# Swapping side chains on a nanobody against a nuclear transport factor 2 family protein

The surface this nanobody covers on its target, a nuclear transport factor 2 family protein, is built from strands, loops and a stretch of helix. It includes a proline-containing loop between strands and a run of acidic residues just before the helix.

Target sequence: MDVYSFWNDTLAQDAVKIRKYFHEDAYINWHDTNEHFILEEFIIANCEYPDKWNGKVEKVLEFGNLVITVTHVYAINKPLSFHVVSFISLKDDKIISIDEYWGEDDDVPQWRLDKHIGKPIK

Starting nanobody: EVQLLESGGGEVQPGGSLRLSCAASGFPLELYIMHWYRQAPGKQREWVSTIYRDDFLQYAESVKGRFTISRDNAKNTLYLQMSSLRAEDTAVYYCARINKKYPEQTVWGQGTLVTVKP

A model of the two together, with the target as the first chain:
């Protein structure tokens, strides 16, 4: 399975293409909101999500039938940006489950800035 | 104490260029996500551009390819380089440090007027 194509189609919100990556009984978990989706619920959640999105797959790790991706996802017309870690489990080269951990690219809390700790990663 | 002061606005012909500056005082600019917004007469304030702490840059589609956000950390100043200006770019431009979790900590500048002549 091509995870770069999967992410491109997911961010393009192309329901027809997205379905083709999955087994019909697949499920998707968004851990940041504690949501469990069956495939058709995920299609709705992703493809009807407001705004237009773009992104870049920054890391790919493959362990047999487990693929882990780190993807930078950002809105095209809003100051909204995320990094997401996705654990993609495969069976016969199709997705049987996804576990995702979304984090918004946000400011450092003031109390840490006041302590003068932590440097920007980049 | 914490303040943002915009400058560099003015009148310009269509196709022209301007550079806006936003001088920050009371905090180090480089530690915050910084934004440009604008407001045309009779319209709501709209997002223009953002610079993140890791220098990832975002632009509204209406300005992408024509505007460049940047900062000079030594001068504690945020910039907006505007080129290929159009009549629809006429607005008061504001820089901002927005805090979504604690809105009372959001800081806006006073604004600088950009007028693109017909």
């Amino acid at each position: 399975m091509d995870v770069y194509s999967f992410w491109n189609d997911t961010l393009a919100q192309d329901a027809v293409k997205i379905r083709k990556y999955f087994h019909e009984d697949a499920y998707i978990n968004w851990h940041d909101t504690n949501e469990h989706f069956i495939l058709e619920e995920f299609i709705i959640a992703n493809c009807e999500y407001p705004d237009k999105w773009n992104g870049k797959v920054e890391k790919v790790l493959e362990f047999g039938n487990l693929v882990i991706t780190v993807t930078h996802v950002y809105a095209i017309n809003k100051p909204l940006s995320f990094h997401v870690v996705s654990f993609i489990s495969l069976k016969d080269d199709k997705i049987i489950s996804i576990d995702e951990y979304w984090g918004e690219d946000d400011d450092v809390p003031q109390w840490r800035l006041d302590k003068h700790i932590g440097k920007p990663i980049k | 104490e914490v303040q943002l002061l915009e400058s560099g606005g003015g009148e310009v012909q269509p196709g022209g260029s301007l550079r806006l500056s936003c001088a920050a005082s009371g905090f180090p600019l480089e530690l915050y996500i910084m934004h440009w917004y604008r407001q045309a007469p009779g319209k709501q304030r709209e997002w223009v551009s953002t610079i993140y702490r890791d220098d990832f840059l975002q632009y509204a589609e209406s300005v992408k390819g024509r505007f460049t956000i940047s900062r000079d950390n030594a001068k504690n100043t945020l910039y907006l380089q505007m080129s290929s200006l159009r009549a629809e770019d006429t607005a008061v431009y504001y820089c901002a440090r927005i805090n979504k979790k604690y809105p009372e900590q959001t800081v806006w500048g006073q604004g600088t007027l950009v007028t693109v002549k017909p």

Every structure and outcome described here is computed, and none has been measured. Numbering is sequential along each chain, with no antibody scheme applied. Each trial is made on the baseline, the best design so far, and swaps are always in the binder.

## Trial 1: K100A

What is K100A predicted to do to the strength of the complex?

Prediction: It weakens it. In the binder's CDR3, Lys100 forms a salt bridge with target Glu104, while alanine makes no lasting contact. Losing that charge pair probably explains the setback, and the starting design remains the baseline.

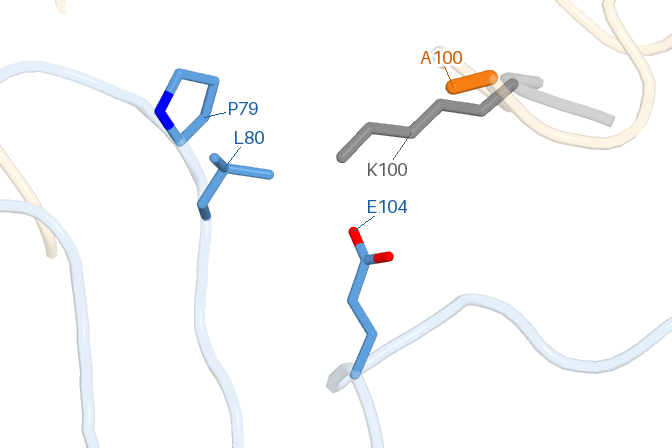
K100A near target Pro79, Leu80 and Glu104, with the old side chain gray, the new one orange and target residues blue. Throughout, dashed lines are the polar contacts of just the one model drawn; the description keeps to bonds found in a majority of the models.

## Trial 2: Y52R+F56S+I98L

Relative to the baseline, is Y52R+F56S+I98L modelled as a tighter or a looser binder?

Prediction: Much looser. In CDR2, Tyr52 hydrogen-bonds to the backbone of target Pro79 and rests against Ser81 and Asp105, while binder Phe56 lies on target His72 and Tyr74. Ile98 in CDR3 only grazes target Asp107. The variant cannot be placed reliably, so its contacts are unknown. Removing the aromatic rings is a plausible cause, but no swap is isolated.

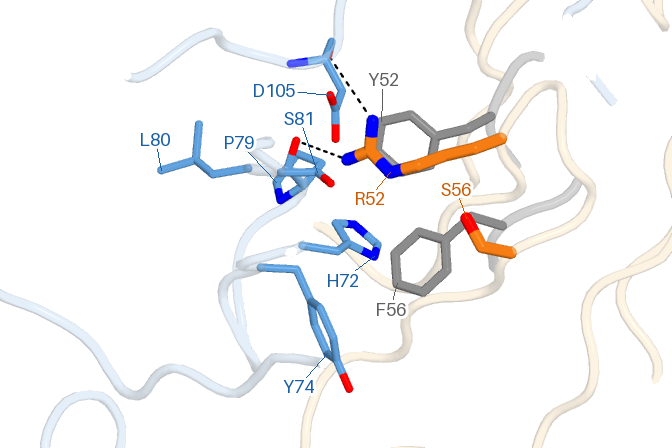
Y52R and F56S with target His72, Tyr74, Pro79, Ser81 and Asp105.

## Trial 3: Y32I+I33N+Y52W

Is Y32I+I33N+Y52W expected to be a weaker or stronger partner for the target?

Prediction: Far stronger, it appears. In CDR1, Ile32 gives up tyrosine's hydrogen bond to target Gln110, keeps contact with Leu113 and adds Asp107. Binder Asn33 retains the main-chain bond to target Asp107, and its amide bonds to the Asp106 backbone, which an isoleucine side chain cannot do. Binder Trp52 trades a hydrogen bond to the target's Pro79 backbone for packing against that residue, still covering Ser81 and Asp105.

Elsewhere, binder Arg97 gains a hydrogen bond to target Gln110, and the backbones of binder Lys100 and Lys101 bond to target Asp106, although binder Gln58 loses target Pro79 and Leu80. The credit cannot be divided, and all three swaps enter the baseline.

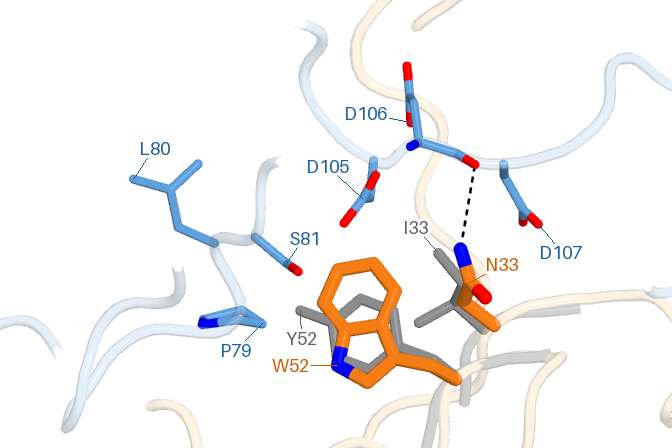
Y52W and I33N with target Pro79 to Ser81 and Asp105 to Asp107.

## Trial 4: Y59F

With Y59F, would the modelled binder hold the target more firmly?

Prediction: No, about as firmly as before. Either ring at this CDR2 position merely brushes target Ile76, so the hydroxyl seems to matter little. The swap is not kept.

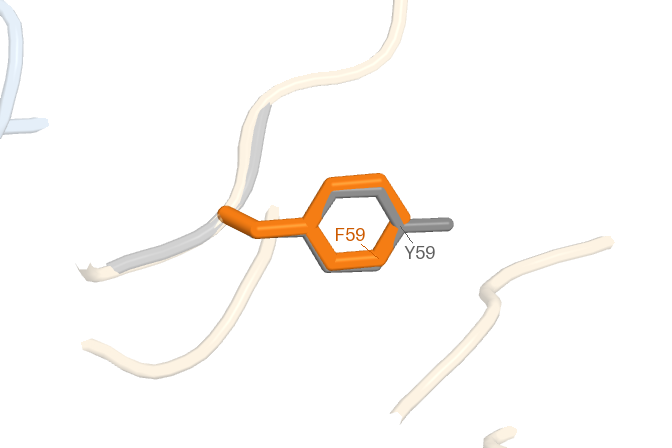
Y59F, with no target residue near enough to be drawn.

## Trial 5: N33D+F56N+K101R

What does N33D+F56N+K101R do to the computed strength of the complex?

Prediction: It weakens it greatly. Binder Asp33 loses asparagine's bond to the target's Asp106 backbone and puts a negative charge beside Asp107. Binder Asn56 abandons target His72 and Tyr74, while Arg101 in CDR3 preserves the main-chain bond to target Asp106. Repulsion and lost ring packing may both contribute, despite a new salt bridge from binder Arg53 to target Asp107.

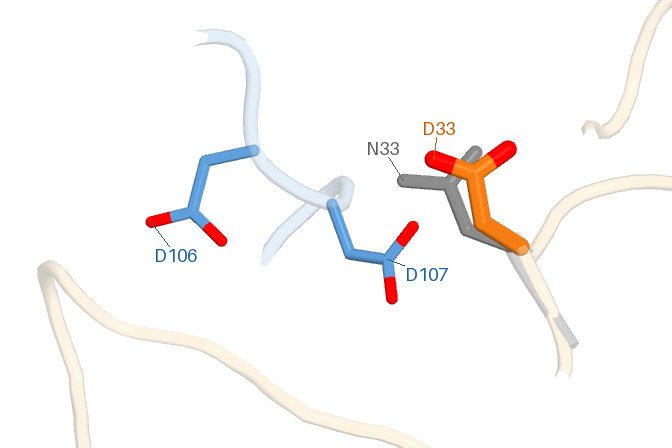
N33D beside target Asp106 and Asp107.

## Trial 6: F56Y

Is F56Y predicted to bind more tightly or more loosely than the baseline?

Prediction: Much more loosely. Tyrosine keeps phenylalanine's packing against target Tyr74 and hydrogen-bonds to it, but contact with target His72 disappears, and binder Trp52 loses target Asp105. The hydroxyl may shift how CDR2 sits, though these modest changes do not fully explain so large a drop.

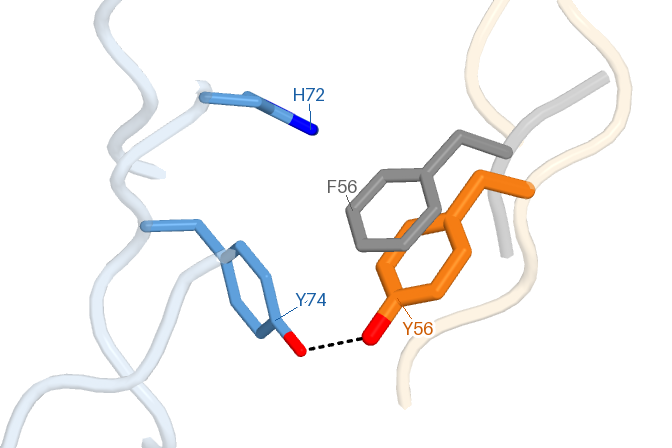
F56Y beside target His72 and Tyr74.

## Trial 7: T50I

Does T50I make a weaker or stronger partner in the model?

Prediction: Weaker, it appears. Thr50 in CDR2 hardly reaches target Pro79, whereas isoleucine presses against it, as binder His35 now does too. The added contacts do not explain the result, and threonine stays.

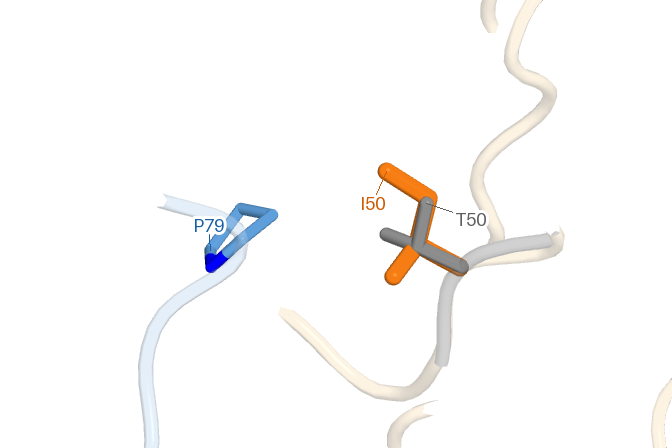
T50I next to target Pro79.

## Trial 8: F27W+F56Y+R97S

Would F27W+F56Y+R97S give a firmer predicted hold on the target?

Prediction: No, a far less firm one. In CDR1, Phe27 skims target Gln110 and Leu113, while tryptophan lies against these and also Asp114 and His116. Binder Tyr56 retains target His72 and Tyr74 here, and binder Ser97 bonds to target Asp107 in place of Gln110. The set includes F56Y, already unfavorable alone, so the effect of the larger CDR1 ring remains unknown.

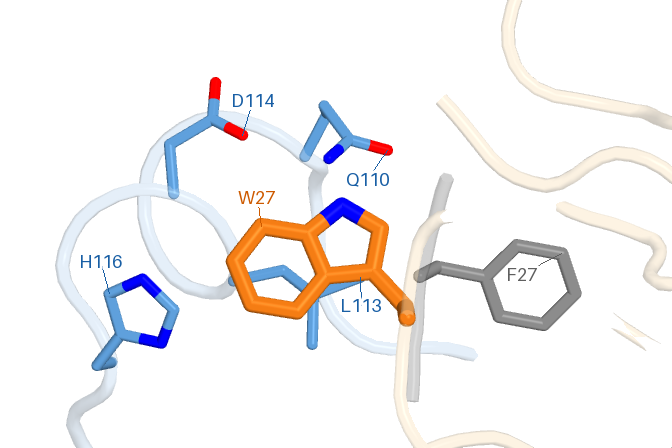
F27W with target Gln110, Leu113, Asp114 and His116.

## Trial 9: R97L

How does R97L affect the modelled strength of the complex?

Prediction: It weakens it sharply. Arg97 in CDR3 hydrogen-bonds to Gln110 on the target's helix. Leucine cannot, and only brushes target Asp107. This single swap suggests that arginine's reach and polar tip matter, and its charge may also suit the acidic surroundings.

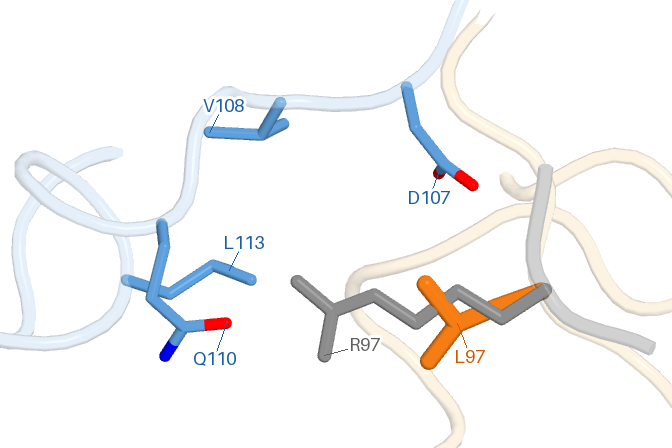
R97L with target Asp107, Val108, Gln110 and Leu113.

## Trial 10: N99R

Against the baseline, is N99R computed to be a tighter or a looser binder?

Prediction: Looser. Asn99 in CDR3 rests on target Asp107, whereas arginine forms a salt bridge with target Asp106 and leans on Pro109. Meanwhile binder Tyr102 loses target Pro109, and binder Gln105 loses its bond to the target's Gln110 backbone. The new charge pair may not repay the disturbance to its neighbors.

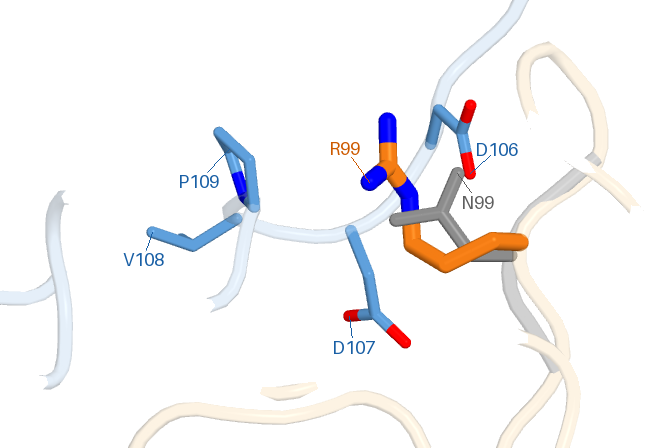
N99R alongside target Asp106 to Pro109.

## Trial 11: N33H+R97N+N99I

Is N33H+R97N+N99I predicted to be a weaker or stronger partner?

Prediction: Much weaker, it appears. Binder His33 keeps asparagine's hydrogen bonds, but binder Asn97 bonds to target Asp107 instead of Gln110, and binder Ile99 has only glancing contact where asparagine sat against target Asp107. The result fits a need for arginine at binder position 97 without clearing the other swaps.

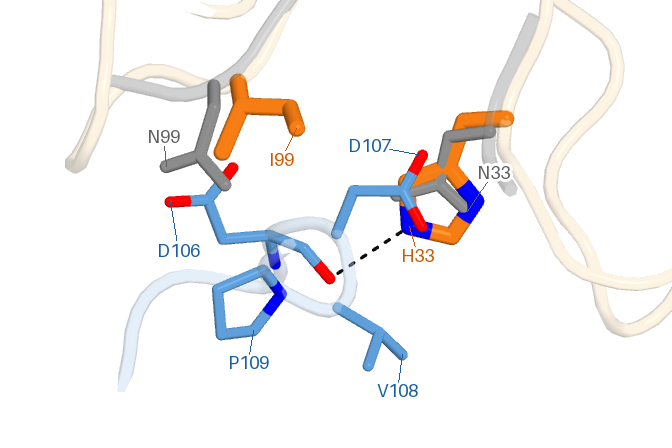
N33H and N99I with target Asp106 to Pro109.

## Trial 12: Q58H

With Q58H, would the binder be expected to hold on more firmly?

Prediction: Yes, more firmly. Gln58 in CDR2 hydrogen-bonds to the backbones of target Ala75 and Lys78. Histidine keeps the Ala75 bond and settles against target Tyr74. A ring that can both pack and hydrogen-bond seems to suit this spot, even though the main-chain bonds from binder Lys100 and Lys101 to target Asp106 vanish. Q58H joins the baseline.

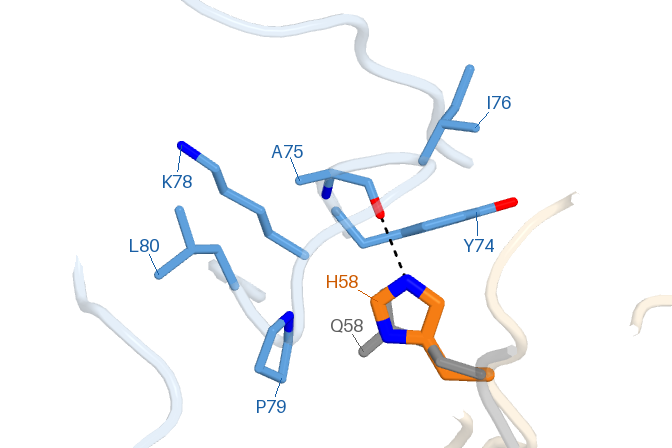
Q58H with target Tyr74, Ala75, Lys78 and their neighbors.

## Trial 13: L31F

What does L31F do to the predicted strength of the complex?

Prediction: It strengthens it. Leu31 in CDR1 touches target Leu113 and Pro120. Phenylalanine extends that packing to target Val108, Gly118 and Lys119, and its backbone hydrogen-bonds to that of Val108. The larger ring probably fills this largely nonpolar patch better.

Nearby, binder Gly26, Pro28 and Glu30 gain contacts with target Gln110, Leu113 and Pro120, respectively. The salt bridge from binder Lys100 to target Glu104 is lost, so it seems dispensable in this setting. L31F is carried forward.

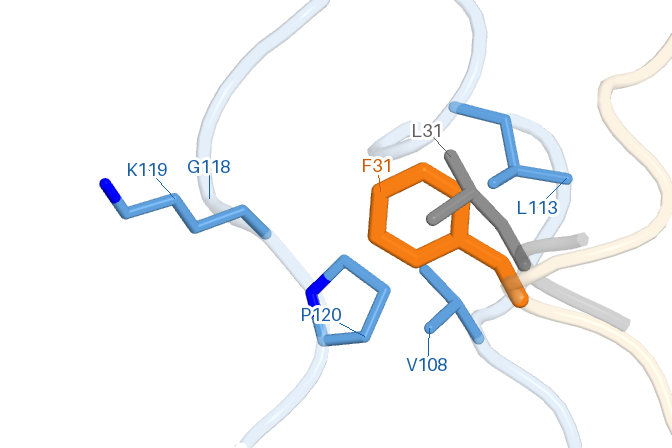
L31F among target Val108, Leu113, Gly118, Lys119 and Pro120.

## Trial 14: E30D+N33I+H58N

Relative to the baseline, is E30D+N33I+H58N a tighter or a looser binder in the model?

Prediction: Far looser. The shorter Asp30 in CDR1 nearly loses target Pro120. Binder Asn33, whose side chain in this baseline bonds to target Asp107 and the Asp105 backbone, gives way to an isoleucine offering only packing and the main-chain bond. Binder Asn58 lacks histidine's contact with target Tyr74 and its bond to Ala75. Any of these losses could contribute.

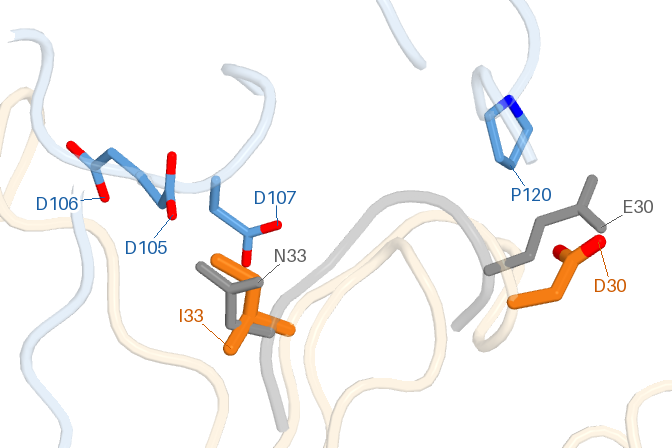
N33I and E30D with target Asp105 to Asp107 and Pro120.

## Trial 15: I32Y+W52Y+H58N

Is I32Y+W52Y+H58N computed to be a weaker or stronger partner?

Prediction: Far weaker, it appears. In the baseline, binder Ile32 sits against target Asp107 and Leu113, binder Trp52 spans target Pro79 to Ser81 and Asp105, and binder His58 engages target Tyr74 and Ala75. No dependable arrangement emerges for the variant, so contacts cannot show which swap matters most.

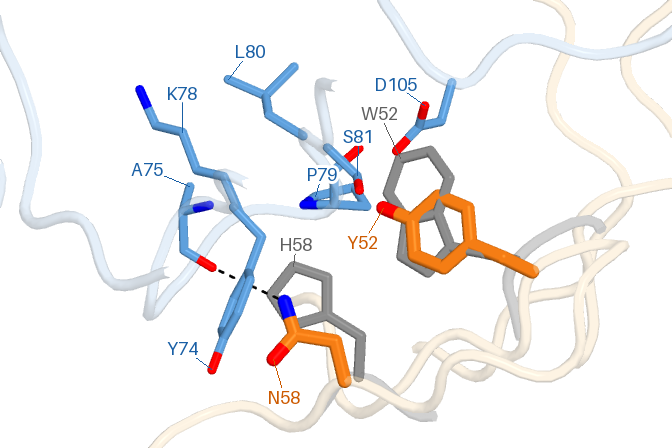
W52Y and H58N with target Tyr74, Ala75, Lys78 to Ser81 and Asp105.

## Trial 16: F31D+N33I+Q105N

Would the modelled binder grip more firmly with F31D+N33I+Q105N?

Prediction: No, less firmly. Binder Asp31 gives up phenylalanine's broad packing and just grazes target Pro120. Binder Ile33 again lacks asparagine's side-chain bonds, while Asn105 in CDR3 engages target Gln110 as glutamine does. A small charged group seems ill suited to the nonpolar patch, though its effect is not isolated.

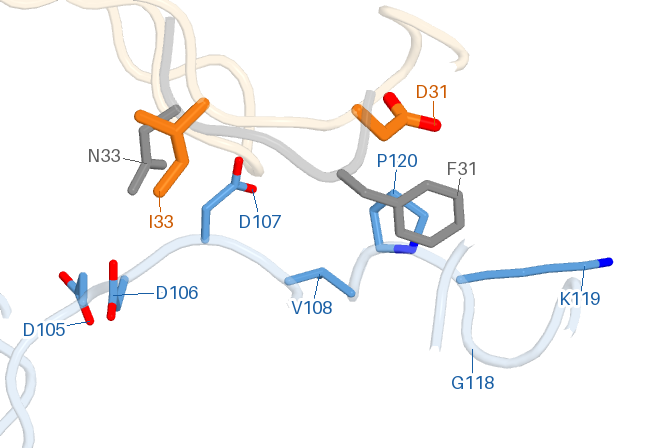
F31D and N33I with target Asp105 to Val108 and Gly118 to Pro120.

## Trial 17: F31Y+H58Q+I98L

What is F31Y+H58Q+I98L expected to do to the strength of the complex?

Prediction: It weakens it greatly. Binder Tyr31 keeps most of the ring's packing and bonds to the target's Gly118 backbone, but loses the main-chain bond with Val108. Binder Gln58 gives up target Tyr74, and binder Leu98, like isoleucine, scarcely meets the target. Undoing the favorable Q58H probably contributes, so tyrosine cannot be blamed on this evidence.

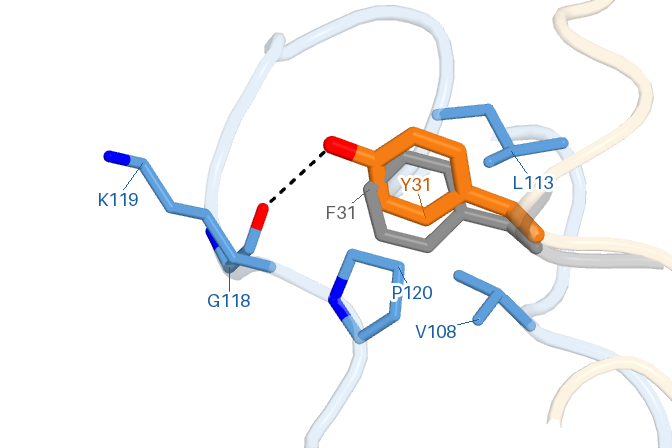
F31Y with target Val108, Leu113 and Gly118 to Pro120.

## Trial 18: R53Y

Is R53Y modelled as a tighter or a looser binder than the baseline?

Prediction: Much looser. Arg53 in CDR2 forms a salt bridge with target Asp105 and hydrogen-bonds to the Asp106 backbone, lying against both residues. Tyrosine hardly reaches either. A positive charge seems valuable beside this acidic loop, and the restored salt bridge from binder Lys100 to target Glu104 does not compensate. The baseline stands.

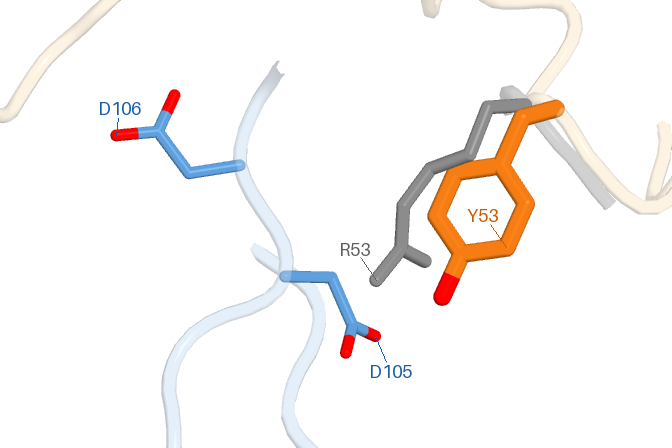
R53Y beside target Asp105 and Asp106.

## The resulting design

The best design overall comes from trial 13 and carries L31F+Y32I+I33N+Y52W+Q58H. It is predicted to bind far better than the starting nanobody.

Final sequence: EVQLLESGGGEVQPGGSLRLSCAASGFPLEFINMHWYRQAPGKQREWVSTIWRDDFLHYAESVKGRFTISRDNAKNTLYLQMSSLRAEDTAVYYCARINKKYPEQTVWGQGTLVTVKP

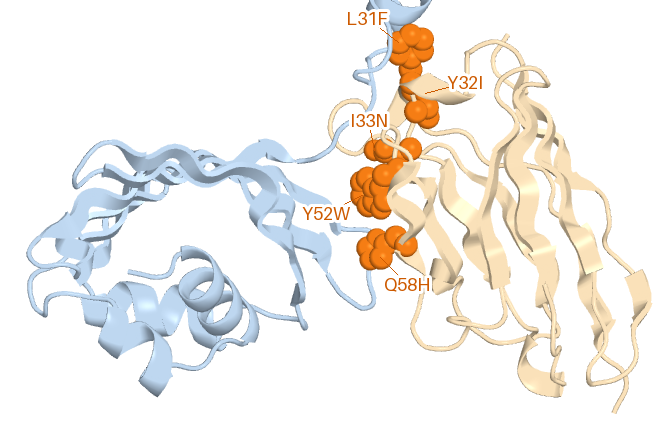
The whole final complex, with the target pale blue, the binder pale orange and side chains that differ from the start as orange spheres.

## What this target wants from a binder

Over the target's strands and Pro79 loop, the predictions favor rings in CDR2: Phe56 against target His72 and Tyr74, binder His58 against target Tyr74 and the Ala75 backbone, and binder Trp52 across target Pro79 to Ser81. In CDR1 they favor a large nonpolar ring, Phe31, among target Val108, Leu113 and Pro120.

Around the target's Asp105 to Asp107 loop and nearby Gln110, they favor hydrogen-bond donors and positive charge, supplied by binder Asn33, Arg53 and Arg97, with Ile32 packed alongside. Support for binder Ile32, Asn33 and Trp52 comes only from combined swaps.

The predictions argue against tyrosine at binder position 53 or 56, leucine at 97, isoleucine at 50 and arginine at 99, and more tentatively against acidic side chains at 31 or 33. An added contact does not guarantee better predicted binding, especially when existing ones are lost with it.